# Side-chain changes in a minibinder against the sulfurtransferase GlpE

The binder covered a largely helical patch, with bordering loops, on the thiosulfate sulfurtransferase GlpE from Gammaproteobacteria. This surface mixed hydrophobic and polar side chains, and the 87-residue minibinder met it mainly with its second and third helices. All structures and binding outcomes here were computed, not measured.

Target sequence: MSNWTHITADELLPNITEWNIVDIRDGNAFSQGHIPGAFHLTNDNVYDYIHKHDFTTPLVVVCYVGNSSRGAAEVLSNSGFENVYSLDGGMSFWRSAHPNIIEFQDD

Starting binder: DEEEEEEEIEELFEEFIEENREEIEEFAEEYGVDYEEFEKMIRRAFETYLRSPEVRGLPLRERVEKFRKNFGSILEAFRRFFKALQQ

A model of the two together, with the target as the first chain:
Amino acid sequence: MSNWTHITADELLPNITEWNIVDIRDGNAFSQGHIPGAFHLTNDNVYDYIHKHDFTTPLVVVCYVGNSSRGAAEVLSNSGFENVYSLDGGMSFWRSAHPNIIEFQDD
Amino acid sequence: DEEEEEEEIEELFEEFIEENREEIEEFAEEYGVDYEEFEKMIRRAFETYLRSPEVRGLPLRERVEKFRKNFGSILEAFRRFFKALQQ
């Protein structure tokens, strides 16, 4: 049914400038640290994102701990995105694995 | 064939929507999502499913029947998605 897969923080790291990353956490969590270049996917922009985005570029979905991103990855895969990943451990594990590779809104 | 396959897909989609309208409307109201935009998302899922390896070897109406049987799972995925966005 779904054709999304899991990806680890170490597997994602070399691709963060070339792949699309969406972060589905709330605005405070996003502002307090997100993967560099991540797009904050919200109720206000999700329909435009799905309708206008390049579905051939790999897309990684990031949530808090890796659970909610699986459901989002399934919806995005069902919407025609060809290579969708869910980040294992979410932002929680990313902070642990790559604490120096985090973007903040107030810089 | 003189009939366009795209027209048949559109007719089958409209039939699907009509059959499930109340459920789709209730879902949209429950999660505060715009009905027209949600219907577009359902259309993308419908069209993507029809092209999937699981069904693309089947006659079109059989593909749609399998989508119909799978729609409960698709709605559950939408439910989890919109719940995550509402945090």
């Amino acid at each position: 049914m779904s054709n999304w897969t899991h990806i680890t923080a170490d597997e994602l790291l070399p691709n963060i400038t070339e792949w699309n990353i969406v972060d589905i956490r709330d605005g405070n969590a996003f502002s307090q640290g997100h993967i560099p270049g991540a797009f904050h996917l919200t109720n206000d922009n999700v329909y435009d994102y799905i309708h206008k985005h390049d579905f051939t570029t790999p897309l990684v979905v990031v949530c808090y701990v890796g659970n909610s991103s699986r459901g989002a990855a399934e919806v995005l895969s069902n919407s025609g995105f060809e290579n969708v990943y869910s980040l294992d451990g979410g932002m929680s594990f990313w902070r642990s694995a790559h604490p120096n590779i985090i973007e903040f809104q107030d810089d | 064939d003189e009939e366009e396959e795209e027209e048949e897909i559109e007719e089958l989609f409209e039939e699907f929507i009509e059959e499930n309208r109340e459920e789709i409307e209730e879902f949209a109201e429950e999660y505060g999502v715009d009905y027209e935009e949600f219907e577009k998302m359902i259309r993308r899922a419908f069209e993507t499913y029809l092209r999937s390896p699981e069904v693309r070897g089947l006659p079109l109406r059989e593909r749609v029947e399998k989508f119909r049987k799978n729609f409960g799972s698709i709605l559950e995925a939408f439910r989890r998605f919109f719940k995550a966005l509402q945090q």

Each step altered the parent sequence, meaning the best binder up to that point. Substituted residues always belong to the binder.

## Step 1: Ile74→Thr

Ile74, in helix 3, only grazed target Asn78. Against the target, Ile74→Thr made for an essentially unchanged binder in the prediction, and was not kept. The smaller, polar threonine made no lasting contact, and binder Arg44 lost touch with target Ser79. Neither contact seemed important.

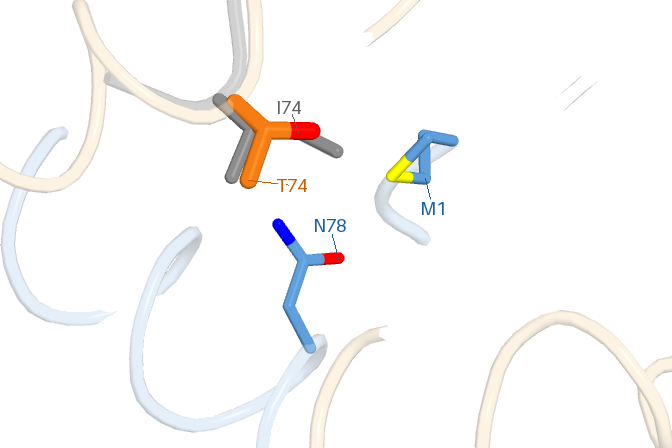
Ile74→Thr near target Met1 and Asn78, with the old side chain gray, the new one orange and target residues blue. Here and below, any dashes link polar atoms that lie close in one sampled model; a bond that most other predictions lack is treated as absent in the text.

## Step 2: Phe81→Val

Phe81, in helix 3, nestled among target Leu41, Val46, Ala72 and Val75. With Phe81→Val, the complex was predicted to form far less readily, so phenylalanine stayed. The variant could not be placed reliably on the target. Valine was probably too short to fill the hydrophobic space the ring had occupied.

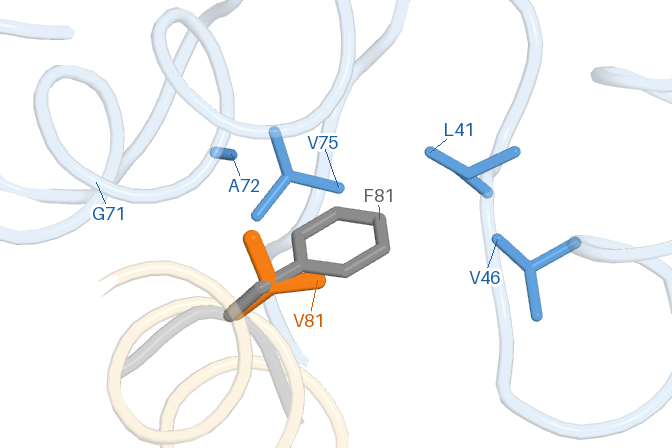
Phe81→Val, laid onto the parent's pose, with target Leu41, Val46, Gly71, Ala72 and Val75.

## Step 3: Glu54→Phe

Glu54, in a loop, hydrogen-bonded to the backbone of target Met1. Relative to the parent sequence, predicted binding deteriorated with Glu54→Phe, which was dropped. No dependable binding arrangement emerged. Either the missing hydrogen bond or the bulky ring could have been responsible, and this step alone could not separate them.

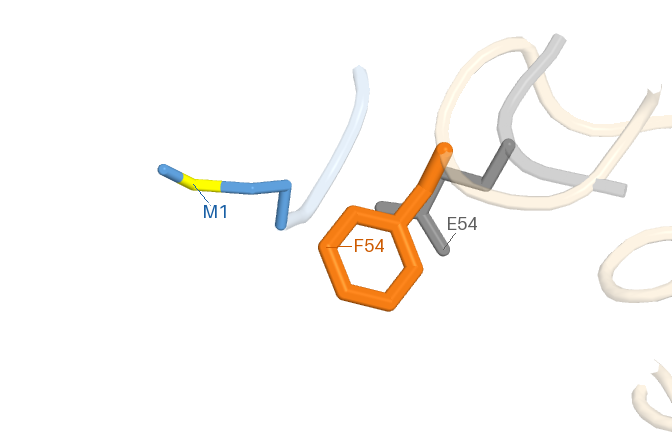
Glu54→Phe beside target Met1.

## Step 4: Glu54→Lys and Leu85→Phe

Along with Glu54, the partner of target Met1, this step replaced Leu85, which lay in helix 3 against target Ile24, Thr42 and Val46. The double mutant showed greatly diminished binding in the model and was discarded. Its position on the target was uncertain. Charge reversal in the loop and crowding by the larger ring were both plausible causes, but neither was isolated.

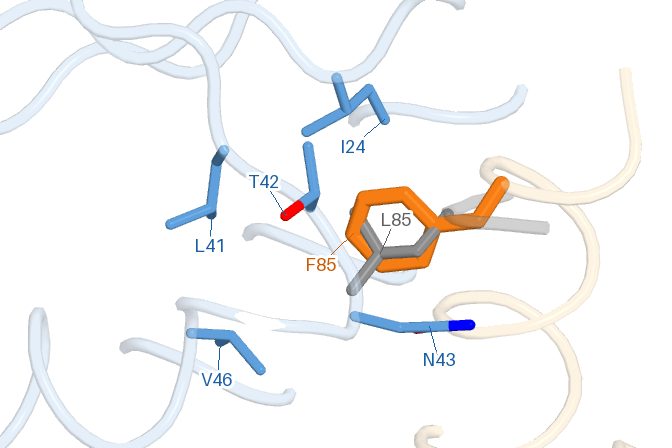
Leu85→Phe among target Ile24, Leu41, Thr42, Asn43 and Val46.

## Step 5: Gln87→Arg

The binder's last residue, Gln87, brushed target Asp26. Gln87→Arg made for a binder of about equal predicted strength, and the parent sequence stood. Arginine also just skimmed Asp26, without forming a salt bridge, while binder Arg44 lost its packing against target His51. A nearby opposite charge was apparently not enough at a chain end.

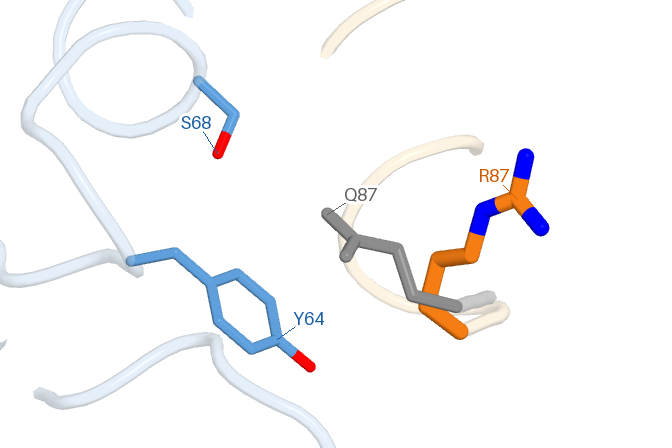
Gln87→Arg with target Tyr64 and Ser68.

## Step 6: Asp34→Glu

The loop residue Asp34 made glancing contact with target Tyr47. After Asp34→Glu, the complex was expected to form about as readily, so aspartate remained. Glutamate kept the same charge and the same marginal contact, which probably explained the result. Binder Leu85 gained a contact with target Asn43, to no evident benefit.

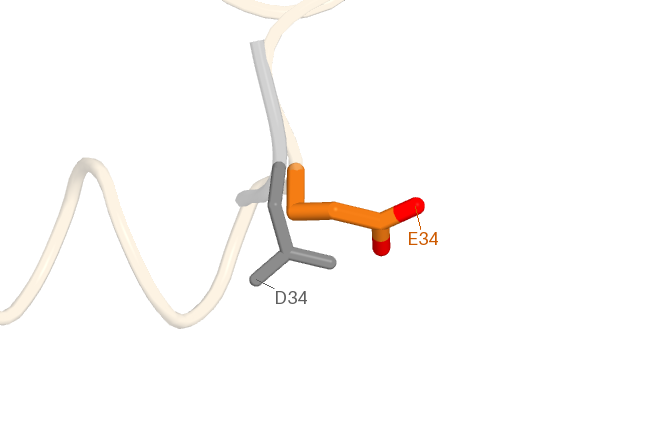
Asp34→Glu, with no target residue close enough to be drawn.

## Step 7: Glu54→Ala

Glu54 still held its hydrogen bond to the backbone of target Met1. With Glu54→Ala, computed binding persisted roughly unchanged, and the substitution was not adopted. Alanine made no stable target contact, so the bond looked dispensable. That suggested the trouble in step 3 came from introducing phenylalanine rather than from removing glutamate.

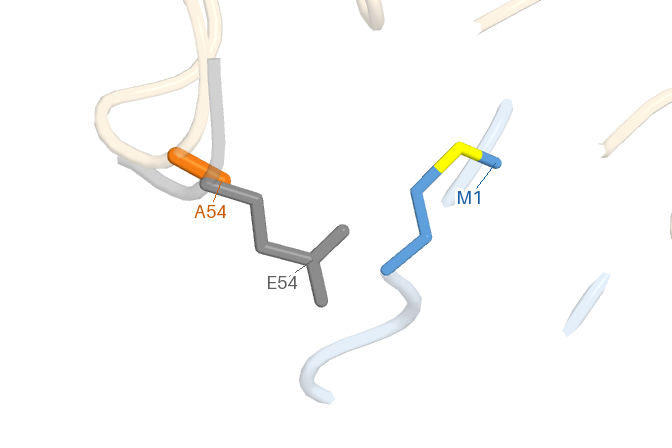
Glu54→Ala beside target Met1.

## Step 8: Arg44→Glu

Arg44, in helix 2, lay along target Ile50, His51 and Ser79 and hydrogen-bonded to His51. The Arg44→Glu mutant had sharply diminished predicted binding and was rejected. The model found no convincing placement for it. Glutamate is shorter and oppositely charged, so it probably could reproduce neither arginine's reach nor its hydrogen-bond donation.

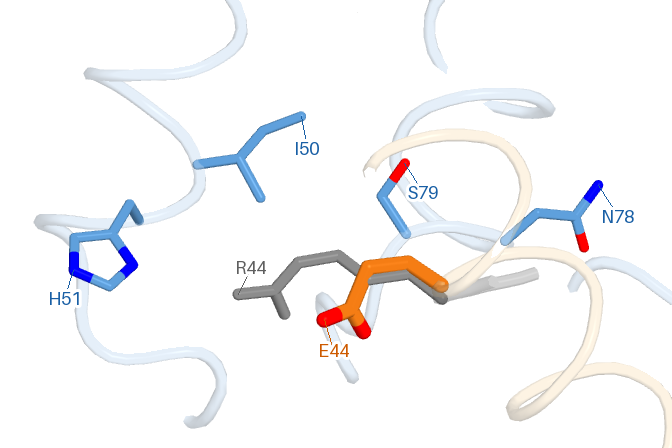
Arg44→Glu with target Ile50, His51, Asn78 and Ser79.

## Step 9: Ala45→Val

Ala45, in helix 2, just reached target Asn78. Ala45→Val made for a better binder in the prediction, and this variant became the parent sequence. Valine rested properly against Asn78, its extra methyl groups probably closing a small gap. Binder Thr48 gained contact with target Ser79 but lost its hydrogen bond to the Asn78 backbone, and binder Leu85 slipped off target Val46.

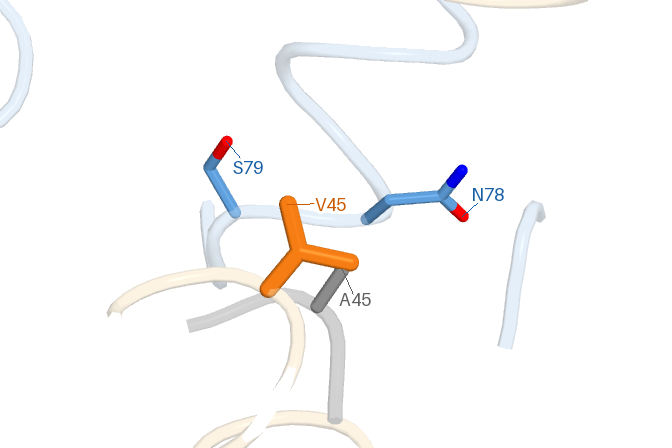
Ala45→Val beside target Asn78 and Ser79.

## Step 10: Glu37→His and Lys40→Gly

Both positions sat in helix 2. Glu37 leaned on target Tyr47, while Lys40, originally against target His51, had no consistent contact in this parent. With both substitutions, the complex was predicted to form more readily, and both were carried forward.

His37 kept the Tyr47 contact, Gly40 lightly touched target Tyr47 and His51, and binder Met41 now reached target Ile50. A ring may have suited the tyrosine, or removing lysine may have let the helix settle closer. Neither substitution could be credited alone.

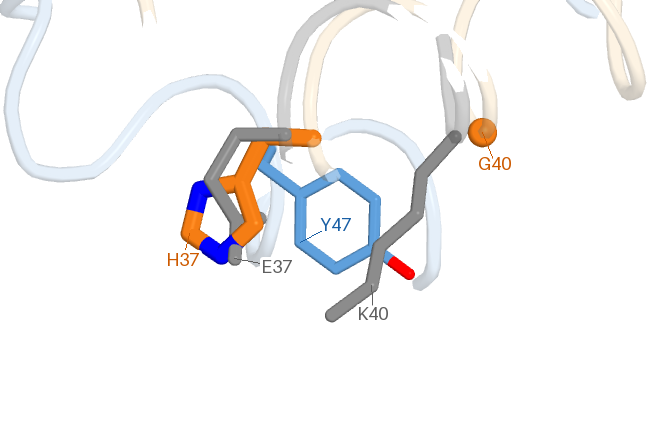
Glu37→His and Lys40→Gly with target Tyr47.

## Step 11: Tyr49→Phe

Tyr49, in helix 2, had no regular partner on the target. Relative to the parent sequence, modelled binding deteriorated with Tyr49→Phe, so tyrosine was retained at this stage. Phenylalanine, lacking only the hydroxyl, gained a contact with target Met1. The contacts did not explain the decline.

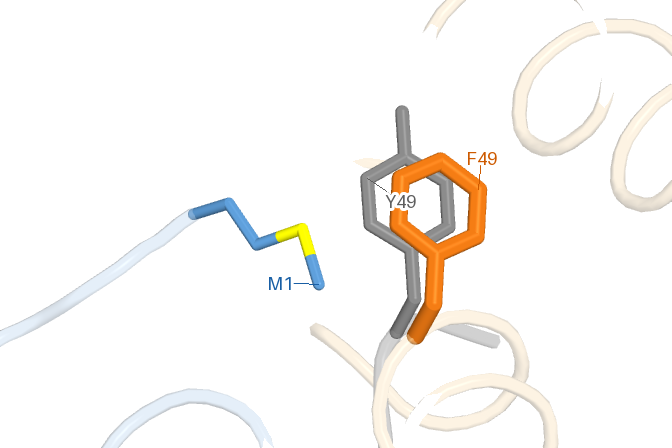
Tyr49→Phe beside target Met1.

## Step 12: Ile24→Val, Tyr49→Phe and Ala77→Gln

Binder Ile24, in helix 1, and Tyr49 made no sustained target contact, whereas Ala77, in helix 3, sat against target Glu74. The triple mutant showed enhanced predicted binding and became the parent sequence.

Val24 and Phe49 stayed clear of the target, but Gln77 kept the Glu74 contact and hydrogen-bonded to both target Glu74 and Asn78. Binder Phe82 gained target Asn43, and binder Leu85 took over target Leu41 from Phe81. Binder Arg80 lost a salt bridge to Glu74, and binder Thr48 left target Ser79. Glutamine's amide, which can both donate and accept hydrogen bonds, offered a plausible explanation, but it was never tested alone.

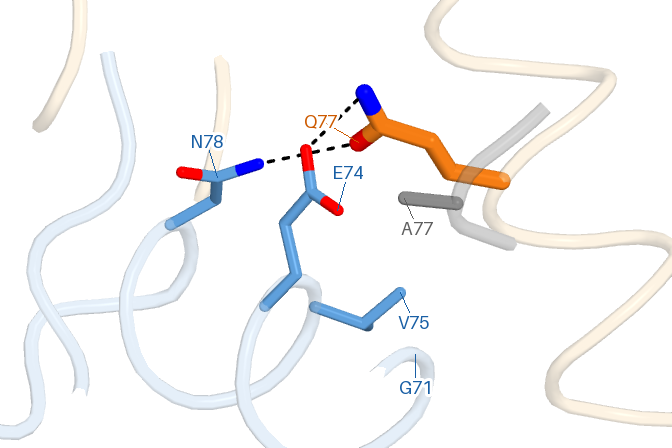
Ala77→Gln with target Gly71, Glu74, Val75 and Asn78.

## Step 13: Glu6→Gln

Glu6, in helix 1, did not engage the target. Glu6→Gln made for a practically unchanged binder by computation and was left out. Glutamine found no partner either, so removing this charge outside the interface seemed to matter little.

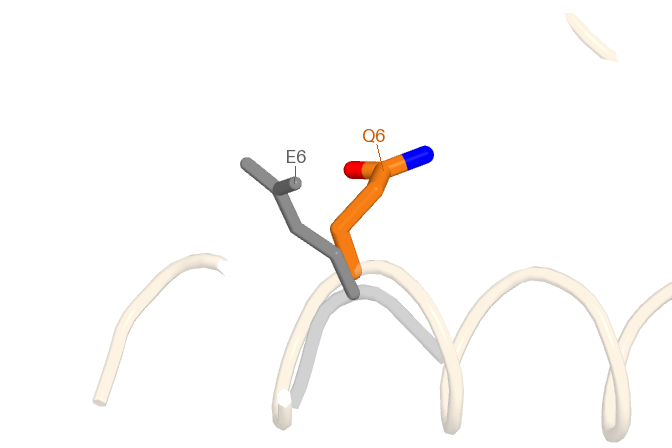
Glu6→Gln, with no target residue within drawing range.

## Step 14: Val45→Arg

Val45 rested against target Asn78. With Val45→Arg, the complex was expected to form far less readily, and valine stayed. Arginine still touched Asn78, but binder Thr48 lost its contact there, and binder Gln77 lost both its hydrogen bond to Asn78 and its packing against target Glu74. A new contact between binder Phe81 and target Leu76 did not compensate. The long, charged side chain probably disrupted a space that suited something compact.

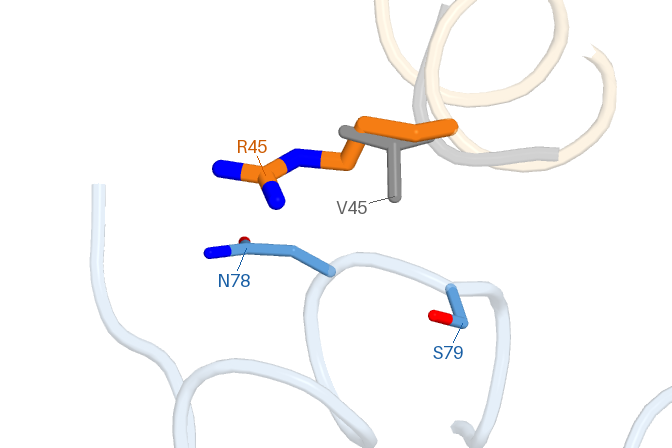
Val45→Arg beside target Asn78 and Ser79.

## Step 15: Glu15→Ile

Glu15, in helix 1, lay outside the interface. Predicted binding persisted at about the parent's level with Glu15→Ile, which was not taken up. Isoleucine also found no target partner, so its hydrophobicity presumably had nothing to contribute.

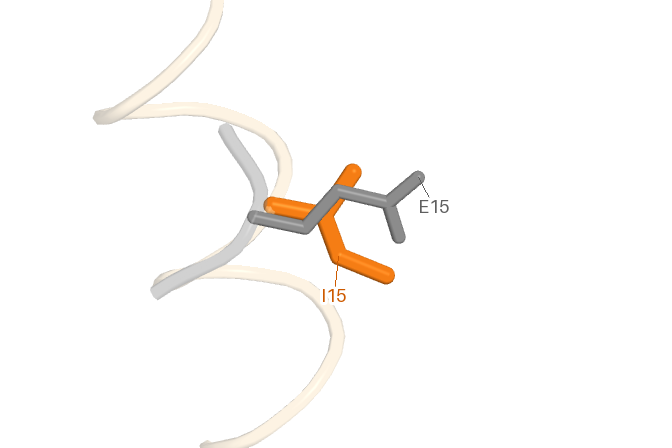
Glu15→Ile, with no target residue near enough to show.

## Step 16: Ala84→Val

Ala84, in helix 3, skirted target Ile24 and Ser68. The Ala84→Val mutant had roughly preserved binding in the model, and the parent sequence stood. Valine made fuller contact with both residues. There seemed to be room for it, but unlike in step 9, the added packing brought no clear gain.

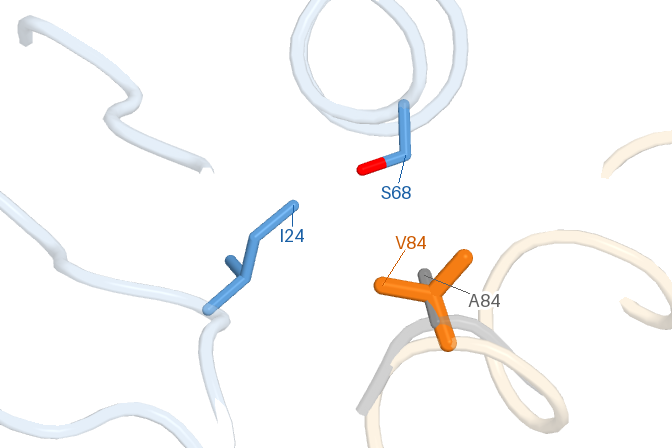
Ala84→Val with target Ile24 and Ser68.

## Step 17: Gly40→Ile

Gly40 lay in faint contact with target Tyr47 and His51. Gly40→Ile made for a worse predicted binder, so glycine was kept. Isoleucine pressed against both rings, and its branched bulk may have hindered the close approach of helix 2.

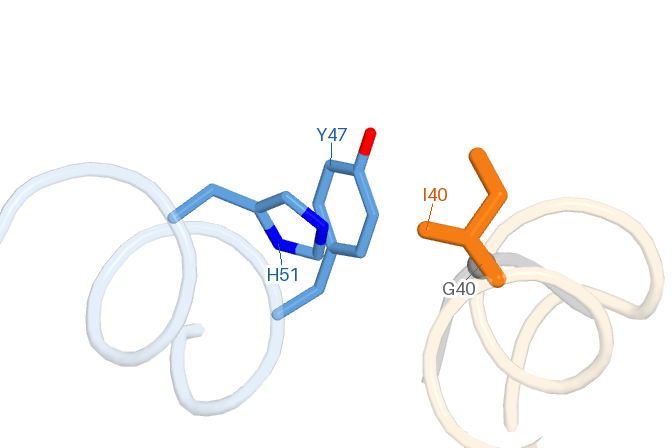
Gly40→Ile with target Tyr47 and His51.

## Step 18: Phe27→Val

Phe27, in helix 1, had no persistent target contact. With Phe27→Val, the complex was predicted to form more readily, and the substitution was adopted. Valine did not engage the target either, although binder Gln87 settled against target Asp26. The effect was presumably indirect, perhaps through the binder's own packing.

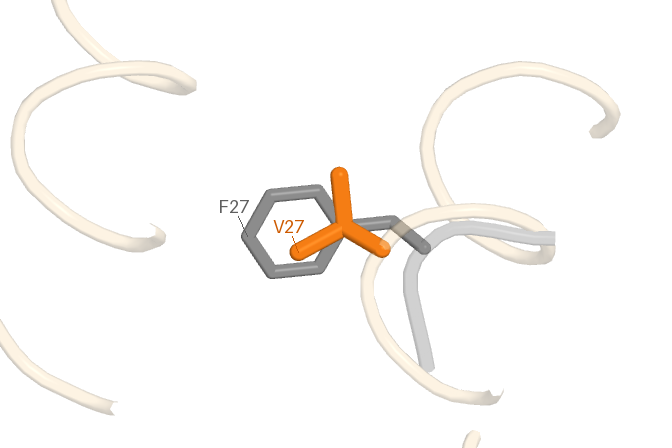
Phe27→Val, with no target residue close enough to appear.

## The resulting design

The step 18 variant was the best overall, with a confidently modelled interface and far better predicted binding than the start. It carried Ile24→Val, Phe27→Val, Glu37→His, Lys40→Gly, Ala45→Val, Tyr49→Phe and Ala77→Gln.

Final binder: DEEEEEEEIEELFEEFIEENREEVEEVAEEYGVDYEHFEGMIRRVFETFLRSPEVRGLPLRERVEKFRKNFGSILEQFRRFFKALQQ

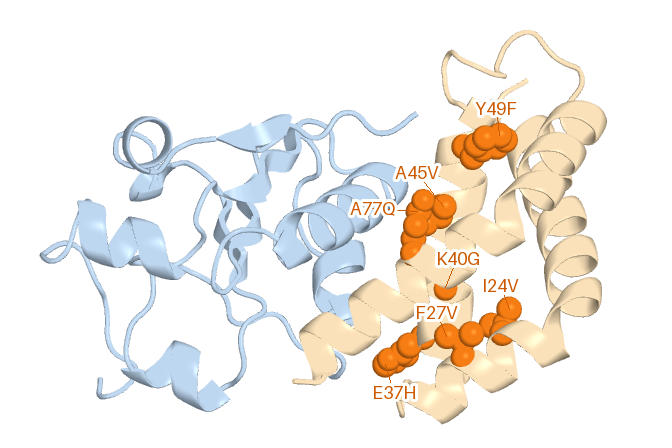
The final complex, with the target pale blue, the binder pale orange and side chains that differ from the start as orange spheres.

## What this target wanted from a binder

The predictions favored a hydrophobic face on binder helix 3: the large ring of Phe81 against target Val46, Ala72 and Val75, supported by Phe78 and Leu85. On helix 2, they favored the long, positive Arg44 by target Ile50 and His51, with Met41 covering target Val46, Tyr47 and Ile50.

Around target Asn78, the models preferred compact valine at binder position 45 to either alanine or arginine. Binder Gln77, bonding to target Glu74 and Asn78, and the His37 and Gly40 pair by target Tyr47 were favored too, though each arrived in a combined step.

The predictions argued against shrinking binder Phe81, reversing the charge at position 44, and placing isoleucine at 40, arginine at 45 or phenylalanine at 54. Extra contact alone was a poor guide, since it accompanied better, unchanged and worse computed binding.